Substitutions in an antibody Fv modelled against a fungal cupin domain

The target was a cupin type-2 domain-containing protein from leotiomyceta: MTSITEEQRYEPPMTQRRKLTLSSNRPRESVKLLYDHEITNAPGMSIVGLEVHYGPNGWTPPHTHSGATVVATVTRGRLLSGMNGNPPKVYGIGESFREFPGCHHTVSDNASDTEDCTFVAVIIIETEVLKKGYQILTVLDAGWE

The starting Fv, with heavy-chain (HC) and light-chain (LC) residues labelled as such and numbered sequentially along each chain, was: VH: QVQLVQSGAEVKKPGSSVKVSCKASGYTFTSYSIHWVRQAPGQGLEWIGYIDPYDGDTEYNQKFKDKATITADESTNTAYMELSSLRSEDTAVYYCARLNRSFDYWGQGTLVTVSS VL: DIQMTQSPSTLSASVGDRVTITCSASSSVYYVHWYQQKPGKAPKLLIYTTSNLQSGVPARFSGSGSGTEFTLTISSLQPDDFATYYCHQNLGTSVTFGQGTKVEVK

This is the structural model for those sequences.
């Protein structure tokens, strides 16, 4: 009852028809904070490390990173990743990709339905933006949770 | 609300060129690539290529590499596709579409007719 | 390039029928998306990422599959469902559609 109504009663709004449950059958990411540092030789900027882990068939819905630069490197398994609606590519261990400020990470999925996948994201972001909380590091498209 | 609005139908002679526009609204233009897809009369859908408006990066289906040129203008939120050296076989409806994980929004299509 | 082959090419059906359309890939793909197209109209997204129903699409539509074999199912065909259906995949430099399946009145 409660889970289905809060967003949808303000309708004519497409947002409330977004049923998270259709894609929730796939496992979501687990995220570990590795570090958070102000960058001494780039005043006003912080560098944040995240380890992102997917079990088999795991994924993160389409999202943005609040204007951050991201460099991600796969450390285990294979990752299917694509930006801005470009066709996605598969990245293996030691391979990396970059998300520039304002980039839309449209595909971030484990490429395997049997093996785990892990990557490390190095995130460079304005310190003032980071002060809003770590949730701003992955801002899901409307309707996802 | 996301909209992709294309320019109107064109009638062209063989050997000429045509430039089709696709004006985007209702979303951040630089966060989604714009793809072009054609459909010849009575035929299926055929991918031509895309542009990423963020940096102007393009990729083309090998079949259309020497036929189509895709550009974008961030200041007007508009993507363009130019077809050169038109032949009667280029007669088709040309669609633009936004890709997220799939083509979630399409333009209305632009009929290009190439005839003498 | 990864070729997508739909079966059947044409399907005659009656209202109330269960309709199944298949899409076979020439090599493994990760996801297949399904579109409906009516004459003179742009394609409309039905199913994305193999099995997820697009907002506003009736629940009688469903998708499944993995690897090289994918299906679109209409559990009980309605008059509005007579149309042409396309599967689609995108991976790396390959963005391909199936050739289409026309569902028409029996």
């Amino acid at each position: 009852m409660t889970s289905i109504t809060e967003e949808q009663r303000y309708e004519p709004p497409m947002t409330q028809r977004r049923k998270l449950t259709l894609s929730s059958n796939r496992p979501r990411e687990s995220v570990k904070l590795l570090y958070d540092h102000e960058i001494t030789n780039a005043p006003g900027m912080s560098i944040v490390g995240l380890e992102v882990h997917y079990g088999p068939n795991g994924w993160t819905p389409p999202h943005t990173h609040s204007g951050a630069t991201v460099v991600a490197t796969v450390t285990r398994g294979r990752l299917l990743s694509g930006m801005n609606g470009n066709p996605p590519k598969v990245y293996g261990i030691g391979e990396s990709f970059r998300e520039f400020p304002g980039c839309h990470h449209t595909v971030s999925d484990n490429a395997s339905d049997t093996e785990d996948c892990t990557f490390v994201a190095v995130i460079i972001i304005e310190t003032e933006v980071l002060k809003k909380g770590y949730q701003i590091l992955t801002v899901l498209d409307a309707g996802w949770e | 609300q996301v909209q992709l609005v294309q320019s109107g139908a064109e009638v062209k002679k063989p050997g000429s060129s045509v430039k089709v526009s696709c004006k985007a609204s209702g979303y951040t233009f630089t966060s989604y690539s714009i793809h072009w897809v054609r459909q010849a009369p009575g035929q299926g859908l055929e991918w031509i290529g895309y542009i990423d408006p963020y940096d102007g990066d393009t990729e083309y289906n090998q079949k259309f590499k020497d036929k189509a040129t895709i550009t974008a203008d961030e200041s007007t939120n508009t993507a363009y596709m130019e077809l050169s050296s038109l032949r009667s076989e280029d007669t088709a409806v040309y669609y633009c579409a936004r890709l997220n994980r799939s083509f979630d929004y399409w333009g209305q299509g632009t009929l290009v007719t190439v005839s003498s | 390039d990864i070729q997508m082959t739909q079966s059947p090419s044409t399907l005659s059906a009656s209202v109330g029928d269960r309709v199944t359309i298949t899409c076979s890939a020439s090599s493994s793909v990760y996801y297949v998306h399904w579109y409906q197209q009516k004459p003179g109209k742009a394609p409309k997204l039905l199913i994305y990422t193999t099995s997820n129903l697009q907002s506003g699409v009736p629940a009688r539509f469903s998708g499944s599959g993995s690897g090289t074999e994918f299906t679109l199912t209409i559990s009980s065909l309605q008059p509005d469902d007579f149309a042409t259906y396309y599967c689609h995949q995108n991976l790396g430099t390959s963005v391909t559609f199936g050739q289409g399946t026309k569902v028409e009145v029996k």

All structures were computed, and every statement about binding rests on a prediction of interface quality rather than a measurement.

The first mutant, HC S33L, was strongly disfavored by the calculation, and the starting design remained the incumbent. HC Ser33, in CDR-H1, had hydrogen-bonded to the backbone of target loop residues Asn84 and Gly85. Leucine gave no reliable pose, probably because it was too bulky for this close approach and lacked a hydroxyl.

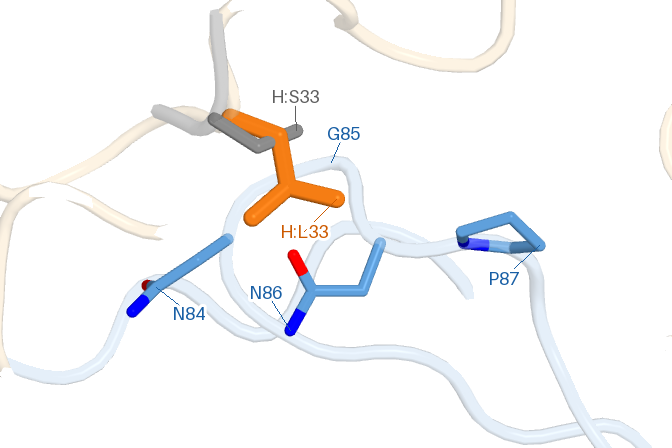
HC S33L laid onto the earlier pose near target Asn84 to Pro87, with the old side chain gray, the new one orange and target residues blue. Each close-up shows one of several predicted models, with close polar atoms joined by dashes; the description keeps to bonds found in a majority of the models.

HC L99I/LC Y31R was predicted to be neutral and was not kept. Isoleucine rested against target Gly85 as leucine had. In CDR-L1, arginine exchanged tyrosine's hydrogen bonds to target Arg26 and Asp109 for a salt bridge to Asp109 and a bond to the Asn110 backbone. Its positive charge lay near Arg26, which may have offset the attraction.

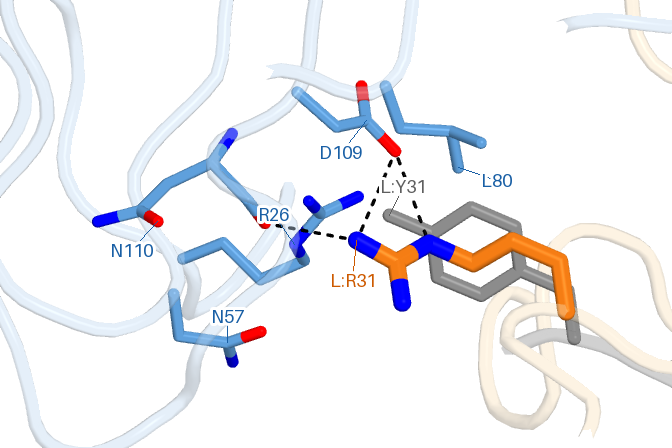
LC Y31R with target Arg26, Leu80, Asp109 and Asn110.

With HC D52P/Y54K, the modelled interface deteriorated sharply, and no dependable pose emerged. In CDR-H2, HC Asp52 had hydrogen-bonded to target Asn84 and Asn86, while HC Tyr54 had lain against target Phe100 and Pro101. Proline could not supply those bonds and lysine had no aromatic face, but their effects were not separated.

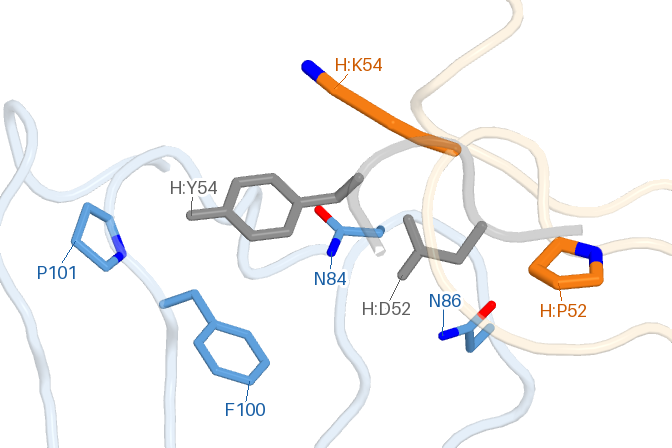
HC D52P/Y54K with target Asn84, Asn86, Phe100 and Pro101.

HC Y54V/LC S55L scored level with the incumbent and was set aside. Valine kept the nonpolar contact with target Phe100 but lost both the packing and the hydrogen bond at Pro101, suggesting that these were dispensable. LC position 55 made no consistent target contact with either side chain.

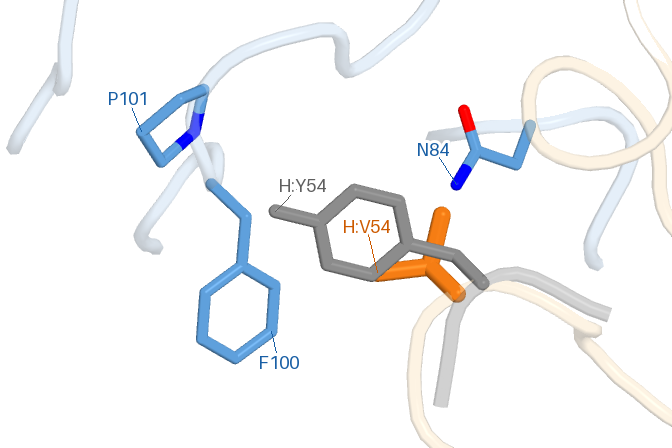
HC Y54V with target Asn84, Phe100 and Pro101.

LC Y30I/N52E produced a predicted gain and became the incumbent. Isoleucine covered the same nonpolar patch as tyrosine, formed by target Leu80, Val90 and Ala111. In CDR-L2, asparagine had grazed target Ser23, whereas glutamate grazed Ser24 and Arg26, whose charge it may have complemented. The heavy chain gained some packing but lost hydrogen bonds from HC Ser33 and HC His35 to the target backbone. Neither substitution could be credited alone.

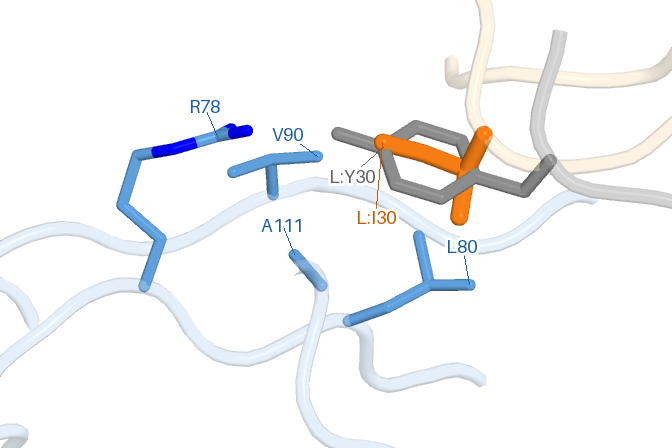
LC Y30I with target Leu80, Val90 and Ala111.

HC Y32K/S33N scored far below the new incumbent and could not be placed with confidence. Lysine replaced a ring that had lain against target His104 and Thr106, and asparagine enlarged the residue facing Asn84 and Gly85. Together with the leucine result, this suggested little spare room at HC position 33, even for a polar group.

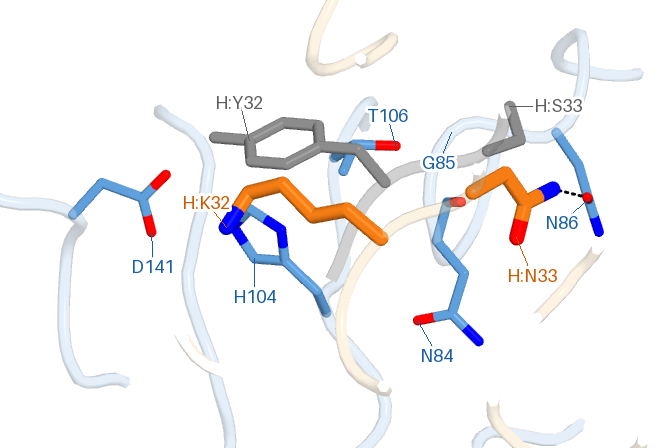
HC Y32K/S33N with target Asn84, Gly85, His104 and Thr106.

The single substitution HC L99G was predicted to be beneficial and was carried forward. Leucine, in CDR-H3, had pressed against target Gly85 and Pro87, whereas glycine only brushed Asn84 and Gly85. The hydrogen bonds from HC Ser33 to target Asn84 and from HC His35 to Gly85 returned, and HC Arg101 regained contact with target Pro62. Removing bulk, which the earlier isoleucine had not done, probably let the target loop seat better.

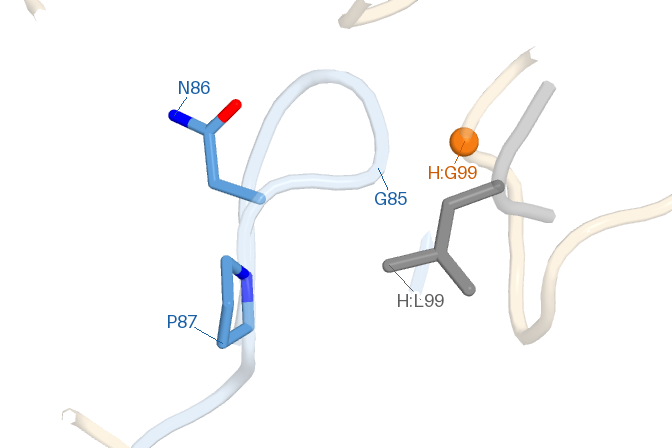
HC L99G with target Gly85, Asn86 and Pro87.

HC Y54Q/LC S94T left the modelled interface about as good as before and was not adopted. Glutamine preserved tyrosine's contact with target Phe100 and its bond to the Pro101 backbone, gave up packing on Pro101, and reached Asn84 and Cys103. LC position 94 had no persistent contact before or after.

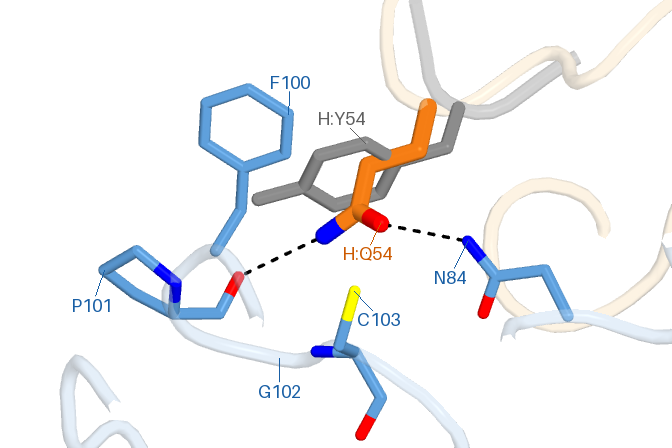
HC Y54Q with target Asn84, Phe100, Pro101 and Cys103.

LC Y31R/S55L was neither favored nor disfavored, so the incumbent stood. Arginine again formed a salt bridge with target Asp109 while lying near Arg26, and it lost tyrosine's packing against Leu80. LC Glu52 now paired with target Arg26, and LC Leu55 met target Leu20 where serine had skimmed Leu22. These additions brought no net predicted benefit.

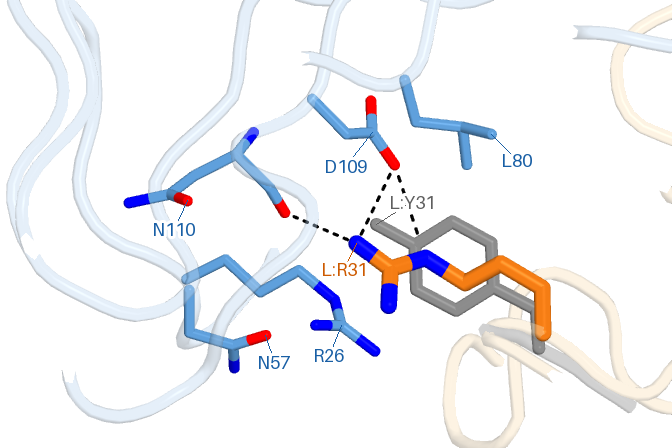
LC Y31R with target Arg26, Leu80, Asp109 and Asn110.

A predicted loss followed HC Y54A/LC Y48R, which was discarded. Alanine still touched target Phe100 but no longer engaged Pro101, and HC Arg101 lost contact with target Pro62. Framework position LC 48 only grazed target Trp144 with either residue. Valine had retained the same contact at HC 54 without penalty, so alanine's smaller surface or the new arginine may have been responsible.

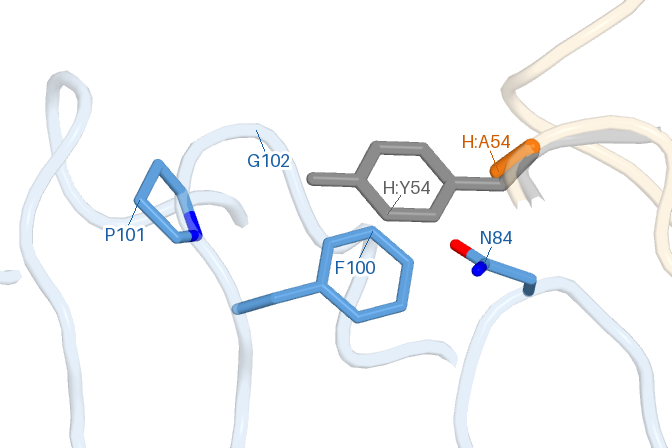
HC Y54A with target Phe100, Pro101 and Gly102.

For HC R98Q/LC V95L, the predicted effect was neutral, and the incumbent was retained. HC position 98 had no stable target contact in either form. In CDR-L3, leucine made only marginal contact with target Pro87, against which valine had packed. Nearby heavy-chain contacts were rearranged, with gains and losses that apparently balanced.

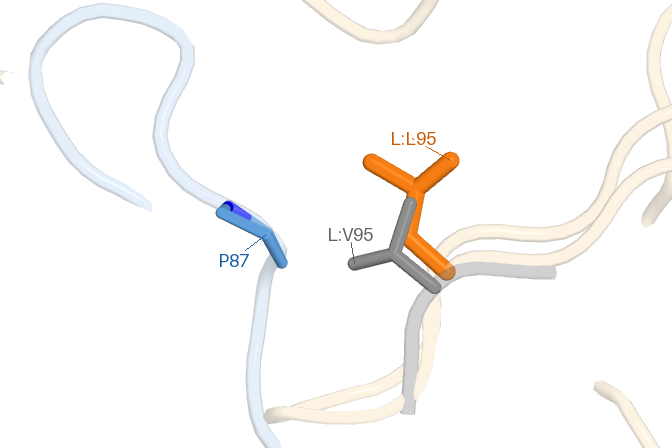
LC V95L with target Pro87.

HC Y54K/Y105D was predicted to be deleterious and was dropped. Lysine abandoned tyrosine's contacts with target Phe100 and Pro101 and lay against Gly102 instead. Losing Phe100 was a plausible cause. HC position 105 did not engage the target, although an indirect effect of aspartate on CDR-H3 could not be excluded.

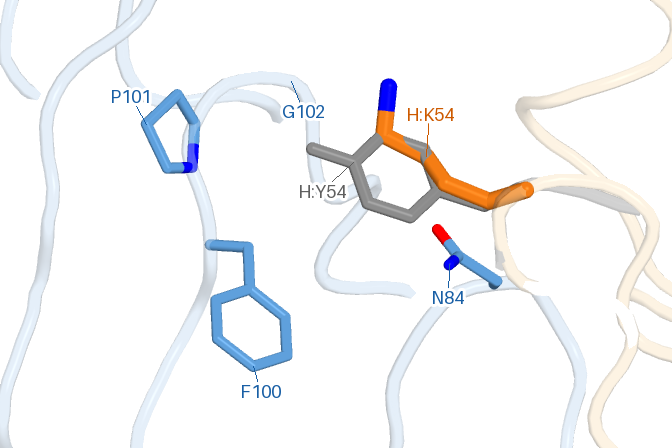
HC Y54K with target Phe100, Pro101 and Gly102.

The modelled interface improved with HC N100L/LC N90S, which replaced the incumbent. Both asparagines had made only glancing contacts. HC Leu100 packed against target Pro62 and Thr106, whose ring and methyl group suited an aliphatic partner, and the smaller LC Ser90 settled against target Pro87. Closer packing at either site could have accounted for the gain.

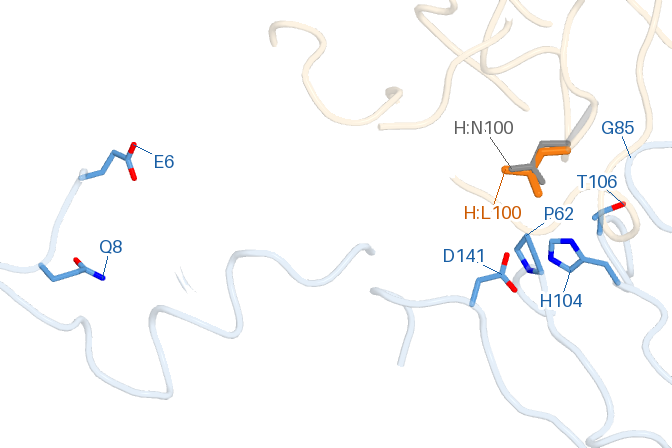
HC N100L with target Pro62, Gly85, His104 and Thr106.

HC Y32N/R101Q scored about the same as the incumbent and was not pursued. Asparagine weakened the contact that tyrosine had made with target His104. Glutamine kept target Pro62 and added Val107, but gave up arginine's salt bridge to Asp109, its bond to the Thr106 backbone and its packing on Trp59. Relief of repulsion from target Arg26 may have compensated.

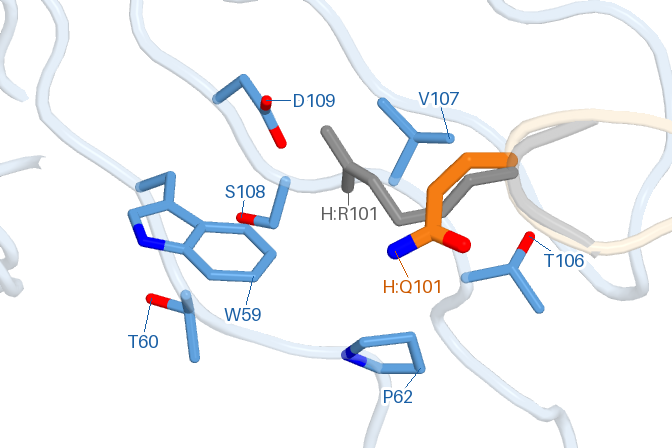
HC R101Q with target Trp59, Pro62, Thr106, Val107 and Asp109.

LC Y31V/L91E incurred a large predicted loss, with no trustworthy pose. Valine could not reproduce tyrosine's hydrogen bonds to target Arg26 and Asp109. Glutamate introduced a charge where leucine had lightly touched the nonpolar target residues Leu80, Pro88 and Val90. Either change could have disrupted the interface.

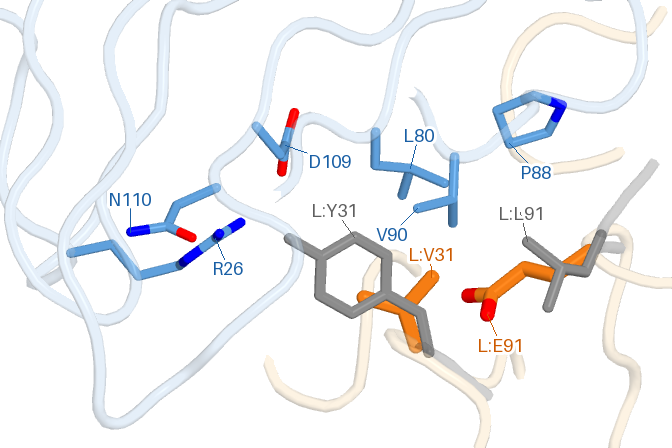
LC Y31V/L91E laid onto the earlier pose near target Arg26, Leu80, Pro88, Val90 and Asp109.

The calculation heavily disfavored LC Y48V/V95W, and the incumbent was unchanged. LC Val48 lost tyrosine's slight contact with target Trp144. LC Trp95 reached both target Pro87 and Pro88, where valine had met only Pro87, but LC Tyr31 lost its hold on target Arg26, and HC Arg101 shifted from target Pro62 to Val107. The large indole may have displaced the target, although the framework substitution could also have contributed.

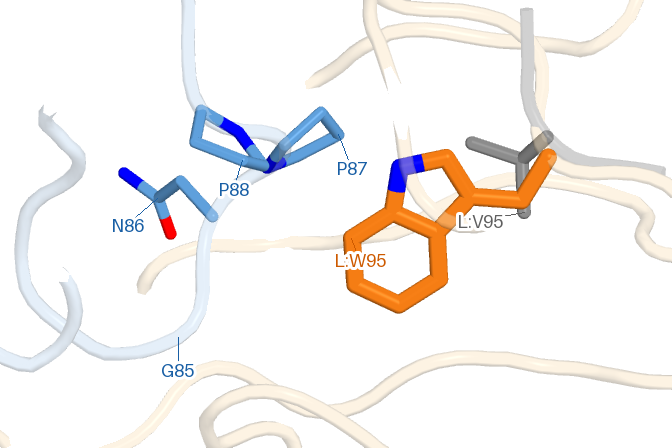
LC V95W with target Gly85 to Pro88.

The best design carried HC L99G/N100L and LC Y30I/N52E/N90S. It scored far above the starting design and had a confidently modelled interface, in which LC Glu52 hydrogen-bonded to target Ser24. Its sequence was: VH: QVQLVQSGAEVKKPGSSVKVSCKASGYTFTSYSIHWVRQAPGQGLEWIGYIDPYDGDTEYNQKFKDKATITADESTNTAYMELSSLRSEDTAVYYCARGLRSFDYWGQGTLVTVSS VL: DIQMTQSPSTLSASVGDRVTITCSASSSVIYVHWYQQKPGKAPKLLIYTTSELQSGVPARFSGSGSGTEFTLTISSLQPDDFATYYCHQSLGTSVTFGQGTKVEVK

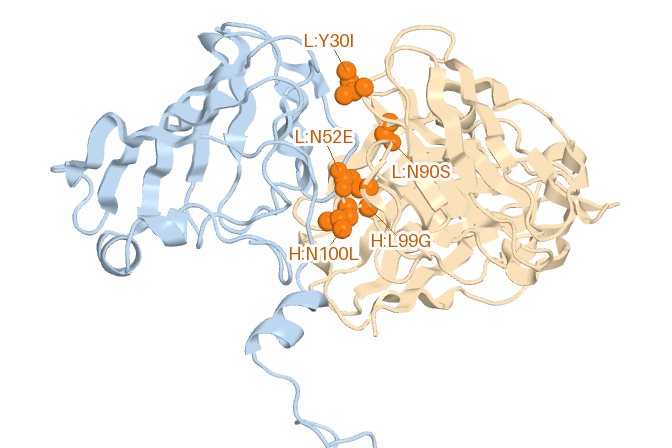
The final complex, with the target pale blue, the binder pale orange and side chains that differ from the start shown as orange spheres.

Overall, the predictions favored a close fit around the target loop from Asn84 to Pro88. HC Ser33, HC His35, HC Asp52 and the LC Gly92 backbone supplied hydrogen bonds there, HC Gly99 left room, and HC Tyr50, LC Ser90 and LC Val95 flanked target Pro87. The favored pairs of substitutions also placed aliphatic residues at HC 100, against target Pro62 and Thr106, and at LC 30, against target Leu80, with glutamate at LC 52 near target Ser24 and Arg26. LC 31 accommodated tyrosine or arginine, both able to bond to target Asp109. Tyrosine, valine or glutamine served at HC 54 against target Phe100, and the HC Arg101 salt bridge appeared replaceable.

The calculation argued most directly against enlarging HC Ser33. On the evidence of paired substitutions, it also discouraged proline at HC 52, lysine or alanine at HC 54, valine at LC 31, glutamate at LC 91, tryptophan at LC 95 and replacement of LC Tyr48.